The starting design was a 66-residue minibinder set against the dinitrogenase iron-molybdenum cofactor biosynthesis protein from Methanobacterium.

Target sequence: MTLRVAVASSDGKFVNQHFGKATKFLIFDIEAEGKFEFVEVRNTAPSCVSYQQHDEEELIDTVDLLKDSRVVVVSQIGPGASQRVIDANMIPLMYPGFIEEALNEISLNLDKFE

Starting binder: QDKRKKYLKAYLYFFYIYLKRKGNPKQVEKYEKMAEKIMERIEEGEEDEEDFDEIFEELFEFFAQL

Folding the sequences together gives this model.
């Protein structure tokens, strides 16, 4: 069984971006016992128009970008964004540490994320 | 309702793992007490949407103080 996980990261080493402000999500497919595979980078580039500042609109765009994932891992996520992620059938997790640690822990606890 | 409880449990557990790894015993103890109270609320629970909003706000405030 493969679990798709999105990770908010700008550097590929740390989970270092807030959900609502993330510019990149790294997509991983995770199997049990520490097996995971990088799939792709997805960019959450805002419009090039400087006036796109609608927090709710950005949250909807980000959720749509990630909706094939079961789990999203971020450094921080606010209460409203958490609810929207949950409503989209994704599990938000906060882990502001090494990406490898977070992915490994998910792989050891797959039953918690079904 | 049942989905939100499951996701909240996963959220609480995963951040606990992170916090234990950082090695700050005061933060871990404080988090454990808060998480215990939250778990009691949701297990007793006929939690509605406002109750889950309050829970996530408490968690956000806790995290902001780390």
């Amino acid at each position: 069984m493969t679990l798709r996980v999105a990770v908010a990261s700008s550097d590929g080493k740390f989970v270092n971006q807030h959900f609502g402000k993330a510019t990149k999500f790294l997509i991983f497919d995770i199997e049990a016992e520490g097996k995971f595979e990088f799939v792709e980078v997805r960019n959450t580039a805002p419009s090039c128009v400087s006036y796109q500042q609608h927090d709710e609109e950005e949250l909807i765009d980000t959720v749509d970008l990630l909706k094939d994932s079961r789990v999203v891992v971020v450094s921080q996520i606010g209460p409203g964004a958490s609810q929207r992620v949950i409503d989209a059938n994704m599990i938000p997790l906060m882990y502001p540490g090494f990406i490898e640690e977070a992915l490994n822990e998910i792989s050891l606890n797959l039953d918690k994320f079904e | 309702q049942d989905k939100r409880k499951k996701y909240l449990k996963a959220y609480l557990y995963f951040f606990y793992i992170y916090l234990k790894r950082k090695g700050n015993p005061k933060q871990v103890e404080k988090y454990e007490k808060m998480a215990e109270k939250i778990m009691e609320r949701i297990e007793e629970g006929e939690e509605d949407e406002e109750d889950f909003d309050e829970i996530f706000e408490e968690l956000f405030e806790f995290f902001a103080q780390l």

All structures and binding outcomes here were predicted by computation, not measured.

The binder sat on its first and third helices. Along helix 1, Tyr7, Tyr11, Phe14, Phe15 and Tyr18 covered a largely hydrophobic stretch of the target from Met90 to Pro96. Salt bridges flanked this row, joining binder Arg4 to target Asp87 and binder Arg21 to target Glu101 and Glu105. From helix 3, Phe56 and Phe60 gathered around target Pro79.

## Trial 1: position 53

The edit was tyrosine in place of Asp53, and it was predicted to stabilize binding. The aspartate had hydrogen-bonded to target Gln83, whereas the ring lay against Pro79, Gly80 and Gln83. Covering the start of this target helix probably repaid the lost bond. Tyr53 entered the working design.

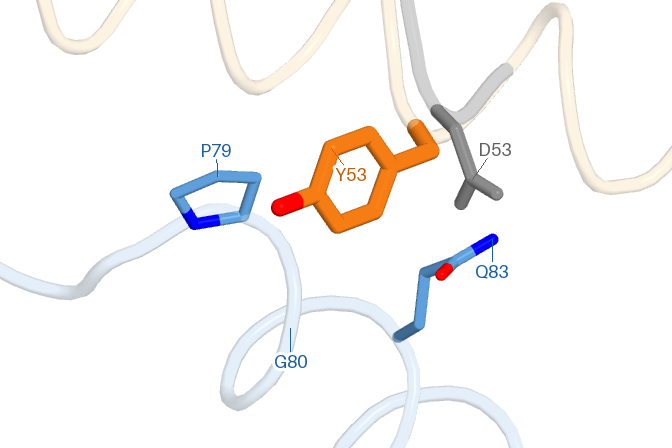
Tyrosine (orange) in place of binder Asp53 (gray), with target Pro79, Gly80 and Gln83 (blue). Here and below, any dashes link polar atoms that lie close in one sampled model; a bond that most other predictions lack is treated as absent in the text.

## Trial 2: position 13

With alanine in place of Tyr13, predicted binding deteriorated sharply. The tyrosine had rested against target Lys112, and the variant could not be placed reliably on the target. A methyl group was perhaps too small to cover the lysine's hydrocarbon stem. Tyr13 stayed.

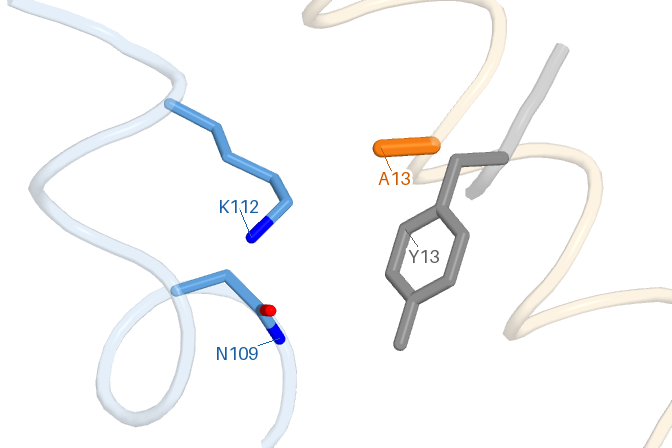
Alanine in place of Tyr13, with target Asn109 and Lys112.

## Trial 3: positions 4 and 18

When glutamate was introduced in place of Arg4 and aspartate in place of Tyr18, predicted binding was greatly weakened. Arg4 had paired with target Asp87, and Tyr18 had covered target Tyr95 and Pro96. No dependable complex emerged. Added negative charge near an acidic surface was a plausible cause, and both edits were dropped.

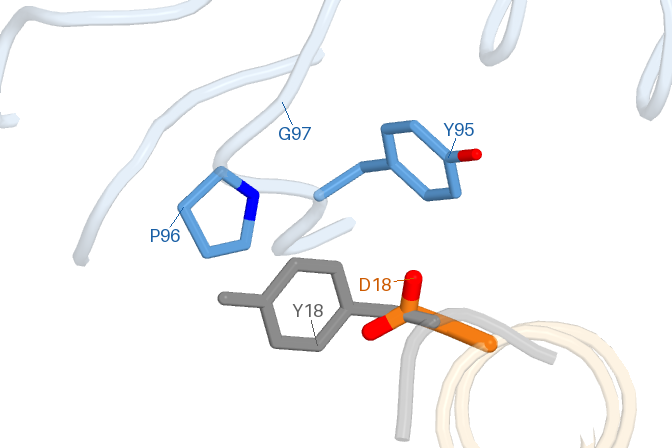
Aspartate in place of Tyr18, with target Tyr95, Pro96 and Gly97.

## Trial 4: positions 3 and 10

The edits were arginine in place of Lys3 and isoleucine in place of Ala10, together predicted to be strongly stabilizing. Arg3 kept the hydrogen bond to target Asn89 and also leaned against it. Ile10 nestled among target Ile91, Lys112 and Phe113, which alanine had only grazed, probably filling a hydrophobic gap. Both were kept, their separate shares unknown.

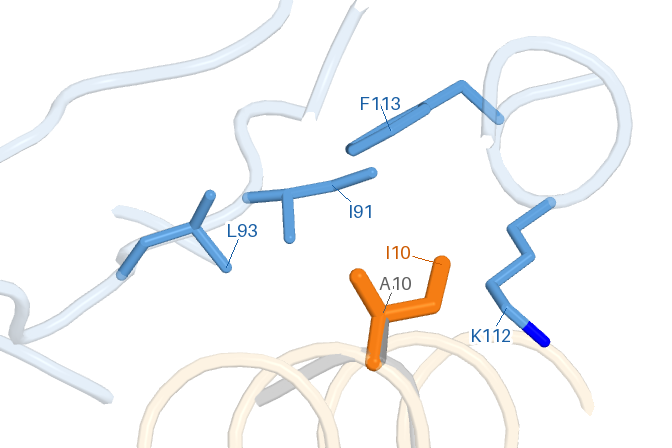
Isoleucine in place of Ala10, with target Ile91, Leu93, Lys112 and Phe113.

## Trial 5: positions 7 and 21

With asparagine in place of both Tyr7 and Arg21, predicted binding held steady. Asn7 retained hydrogen bonds to target Arg70 and Asn89 but covered less surface. Asn21 traded a salt bridge with target Glu105 for hydrogen bonds to it and Tyr95, which may have compensated. Neither was adopted.

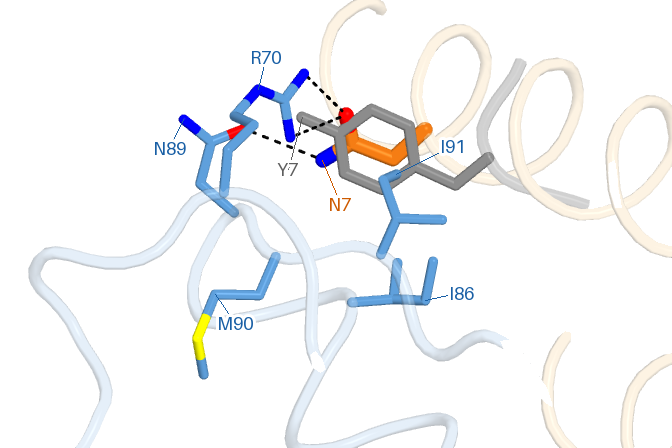
Asparagine in place of Tyr7, with target Arg70, Ile86, Asn89 and Ile91.

## Trial 6: positions 10 and 49

When tryptophan was put in place of Ile10 and tyrosine in place of Glu49, modelled binding became much weaker. Trp10 reached target Asn109 but left Ile91, and binder Tyr13 lost its hold on target Asn109 and Lys112, suggesting crowding. Position 49 also lost its backbone hydrogen bond to target Gln83. Both were discarded.

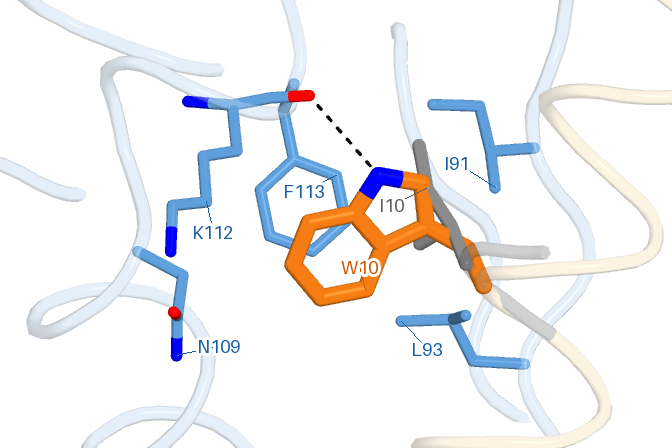
Tryptophan in place of Ile10, with target Ile91, Asn109, Lys112 and Phe113.

## Trial 7: positions 3 and 15

Serine in place of Arg3 and leucine in place of Phe15 were predicted to destabilize binding. The short serine lost the hydrogen bond to target Asn89. Leu15 still met target Met94, but binder Tyr11 no longer did. Either loss could have mattered, and neither edit was kept.

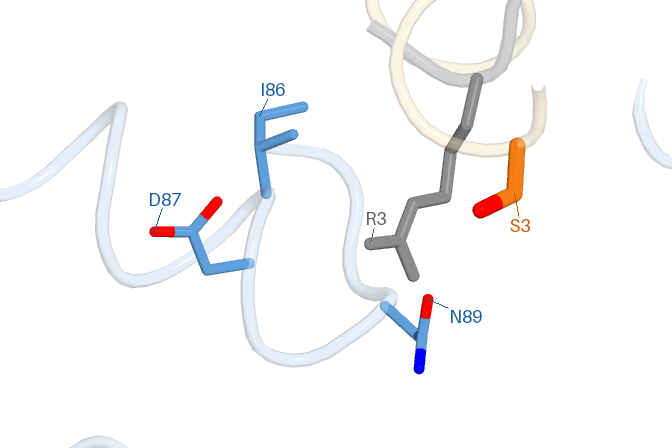
Serine in place of Arg3, with target Ile86, Asp87 and Asn89.

## Trial 8: positions 22 and 64

With tyrosine in place of Lys22 and glutamine in place of Ala64, predicted binding improved over the working design. Neither old residue had made lasting contact. Tyr22 hydrogen-bonded to target Glu101 while Gln64 brushed target Gln76, so the pair may have extended the interface at its edges. Both were carried forward.

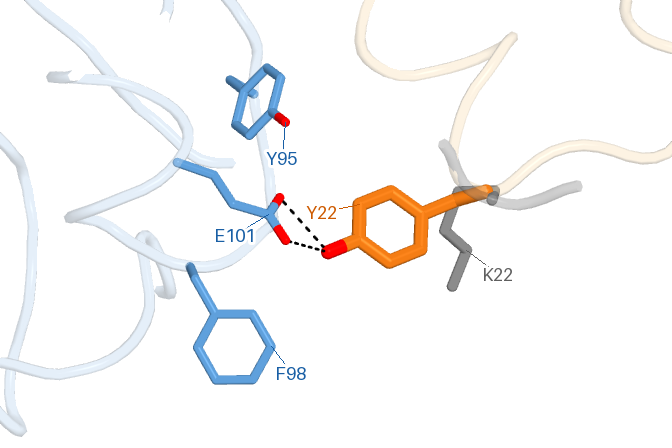
Tyrosine in place of Lys22, with target Tyr95, Phe98 and Glu101.

## Trial 9: positions 18 and 59

When phenylalanine was introduced in place of Tyr18 and asparagine in place of Leu59, predicted binding was essentially unchanged. The ring still covered target Tyr95 and Pro96, suggesting that its hydroxyl was dispensable. Position 59 went from no stable contact to skimming target Met94. Neither edit was retained.

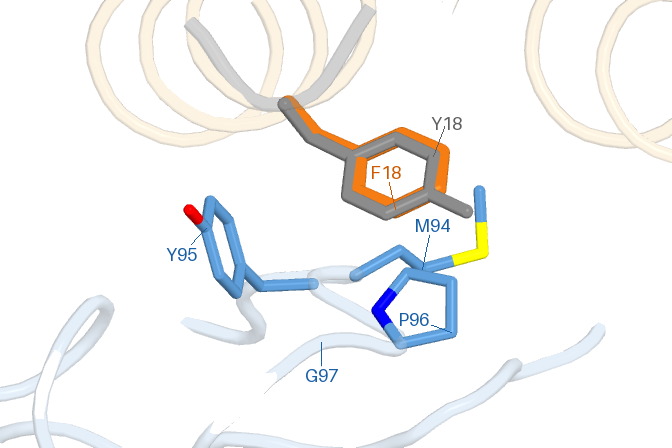
Phenylalanine in place of Tyr18, with target Met94 through Gly97.

## Trial 10: positions 3, 49 and 60

The edits were tyrosine in place of Arg3, serine in place of Glu49 and tyrosine in place of Phe60, and the prediction was strongly destabilizing. Tyr3 lost arginine's faint contacts, and Ser49 lacked the backbone bond to target Gln83. The ring at 60 exchanged target Pro79 for Met94. No single cause could be isolated, and all were dropped.

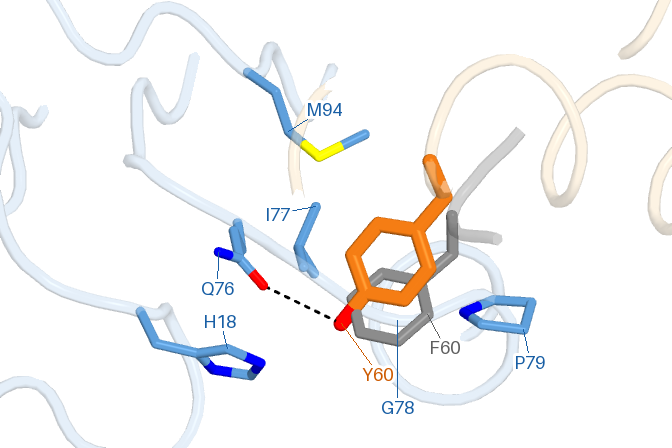
Tyrosine in place of Phe60, with target Ile77, Gly78, Pro79 and Met94.

## Trial 11: positions 13, 52 and 57

With phenylalanine in place of Tyr13, glutamate in place of Phe52 and alanine in place of Glu57, computed binding improved. Phe13 gave up a hydrogen bond to target Asn109 but stayed against it and Lys112. Glu52 hydrogen-bonded to target Gln83, an amide that phenylalanine had scarcely reached and that may prefer a polar partner. Ala57 preserved the contact with target Pro79. All three joined the working design.

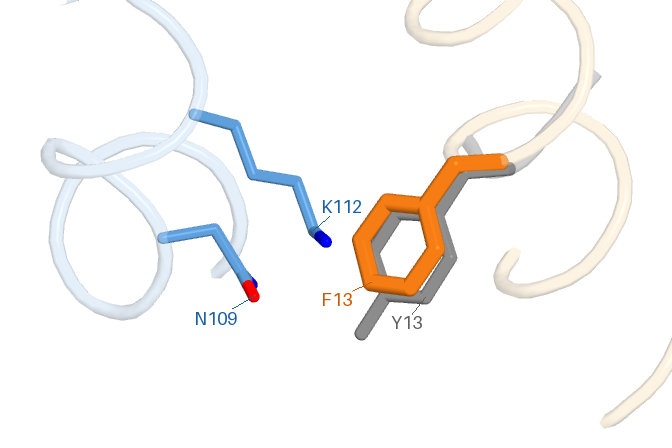
Phenylalanine in place of Tyr13, with target Asn109 and Lys112.

## Trial 12: positions 17 and 18

When leucine was put in place of Ile17 and phenylalanine in place of Tyr18, predicted binding stayed about the same. These conservative edits preserved contacts with target Glu105 and with Tyr95 and Pro96, respectively. Binder Tyr22 gained contacts along the target's Tyr95 to Phe98 loop without evident benefit. Neither edit was kept.

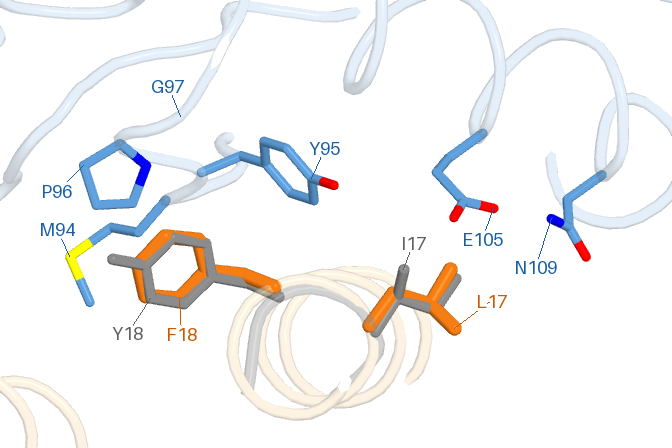
Leucine in place of Ile17 and phenylalanine in place of Tyr18, with target Tyr95, Pro96 and Glu105.

## Trial 13: positions 4 and 7

Glutamate in place of Arg4 and tryptophan in place of Tyr7 were predicted to destabilize binding severely. Glu4 lost both target Ile86 and the Asp87 salt bridge, while Trp7 lost target Asn89 and Met90. As in trial 3, charge reversal was a likely but unisolated cause. Both were rejected.

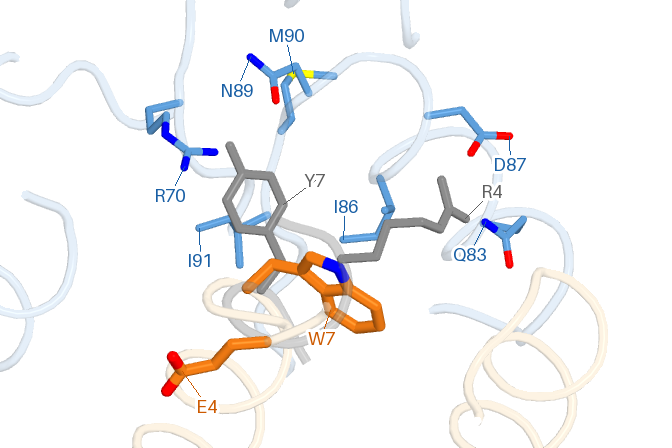
Glutamate in place of Arg4 and tryptophan in place of Tyr7, with target Ile86, Asp87, Asn89 and Met90.

## Trial 14: positions 11 and 18

With phenylalanine in place of Tyr11 and leucine in place of Tyr18, predicted binding deteriorated greatly. Phe11 held target Pro92 but lost Met94, and Leu18 held target Tyr95 but lost Pro96. Binder Arg4's distant salt bridge also disappeared, hinting that helix 1 had shifted. The working design was unchanged.

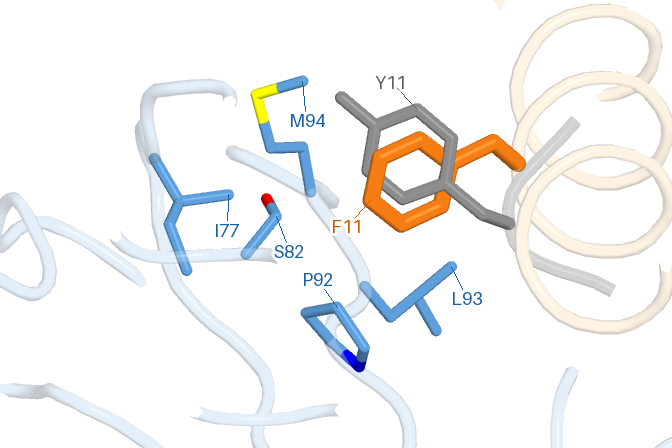
Phenylalanine in place of Tyr11, with target Pro92, Leu93 and Met94.

## Trial 15: positions 3 and 18

When serine was introduced in place of Arg3 and valine in place of Tyr18, expected binding was essentially unaltered. Ser3 lost hydrogen bonds to target Asn89 and the Ile86 backbone, and Val18 lost target Pro96. New contacts from binder Phe14 and Ile17 to target Tyr95 may have compensated. Neither edit was adopted, but this tolerance cast some suspicion on Leu15 in trial 7 and Phe11 in trial 14.

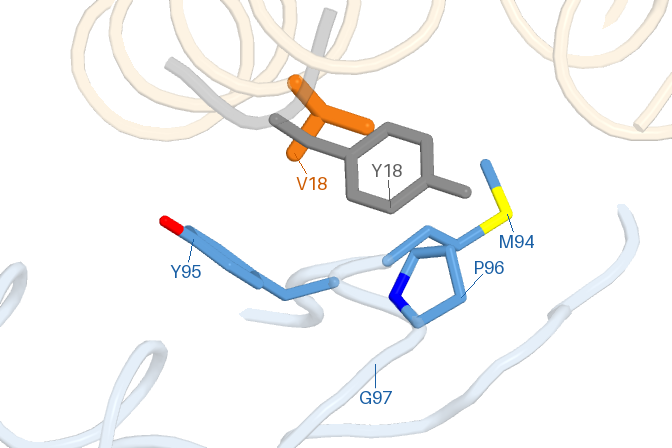
Valine in place of Tyr18, with target Met94 through Gly97.

## Trial 16: position 4

The edit was lysine in place of Arg4, and it was predicted to be destabilizing. Lysine kept both the contact with target Ile86 and the salt bridge to Asp87, so these did not explain the decline. Arginine's broad guanidinium group may pair better with the carboxylate. Arg4 stayed.

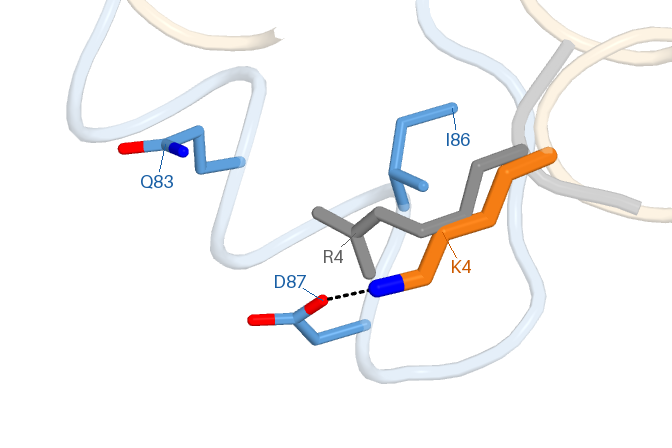
Lysine in place of Arg4, with target Gln83, Ile86 and Asp87.

## Trial 17: positions 5, 18 and 60

With arginine in place of Lys5, phenylalanine in place of Tyr18 and glutamate in place of Phe60, predicted binding held steady. Position 5 remained out of contact, and Phe18 kept target Tyr95 and Pro96. Glu60 left target Ile77 through Pro79 for Met94 and a hydrogen bond to Gln76, apparently an even exchange. None was carried forward.

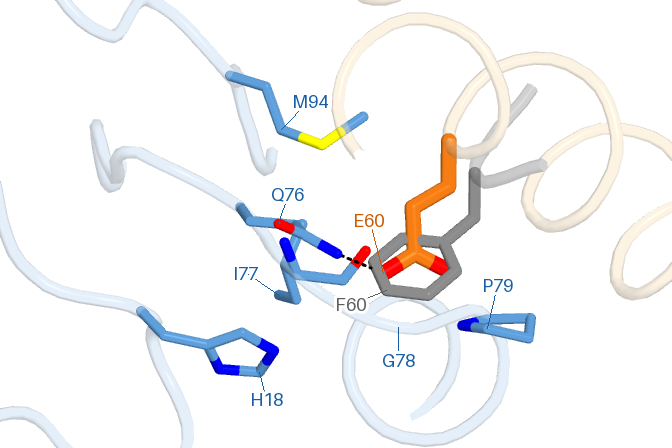
Glutamate in place of Phe60, with target Gln76 through Pro79 and Met94.

## The final design

The best design came from trial 11 and was predicted to bind far better than the start, with a confidently modelled interface. Its new residues were Arg3, Ile10, Phe13, Tyr22, Glu52, Tyr53, Ala57 and Gln64.

Final binder: QDRRKKYLKIYLFFFYIYLKRYGNPKQVEKYEKMAEKIMERIEEGEEDEEDEYEIFAELFEFFQQL

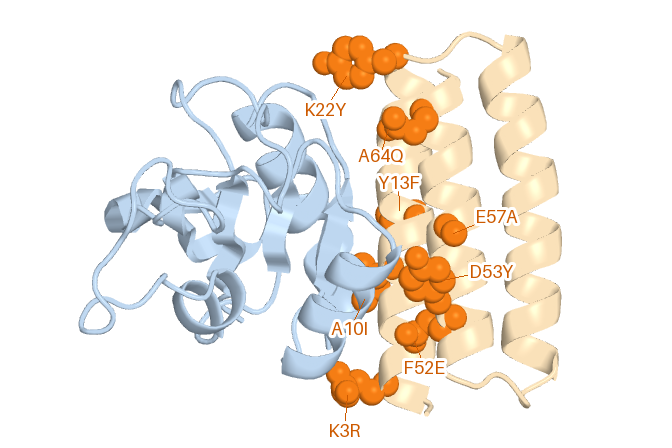
The final complex, with the target pale blue, the binder pale orange and the changed side chains as orange spheres.

The predictions favored a hydrophobic face on binder helix 1: a medium-sized branched residue at 10, tyrosine at 11 and aromatic rings at 13 and probably 15, around the never-edited Phe14. At its ends they favored arginine at 4 against target Asp87, and hydrogen-bond donors at 21 and 22 toward target Glu101 and Glu105. On helix 3, tyrosine at 53 helped by itself, joining binder Phe56 over target Pro79, while polar Glu52 belonged to a successful combination.

Binder positions 3, 7, 18 and 60 accepted quite different side chains in some combinations. The predictions argued most directly against alanine at 13 and lysine at 4. On evidence from combined edits only, they also disfavored acidic residues at 4 or 18, tryptophan at 7 or 10, phenylalanine at 11, and replacing Glu49.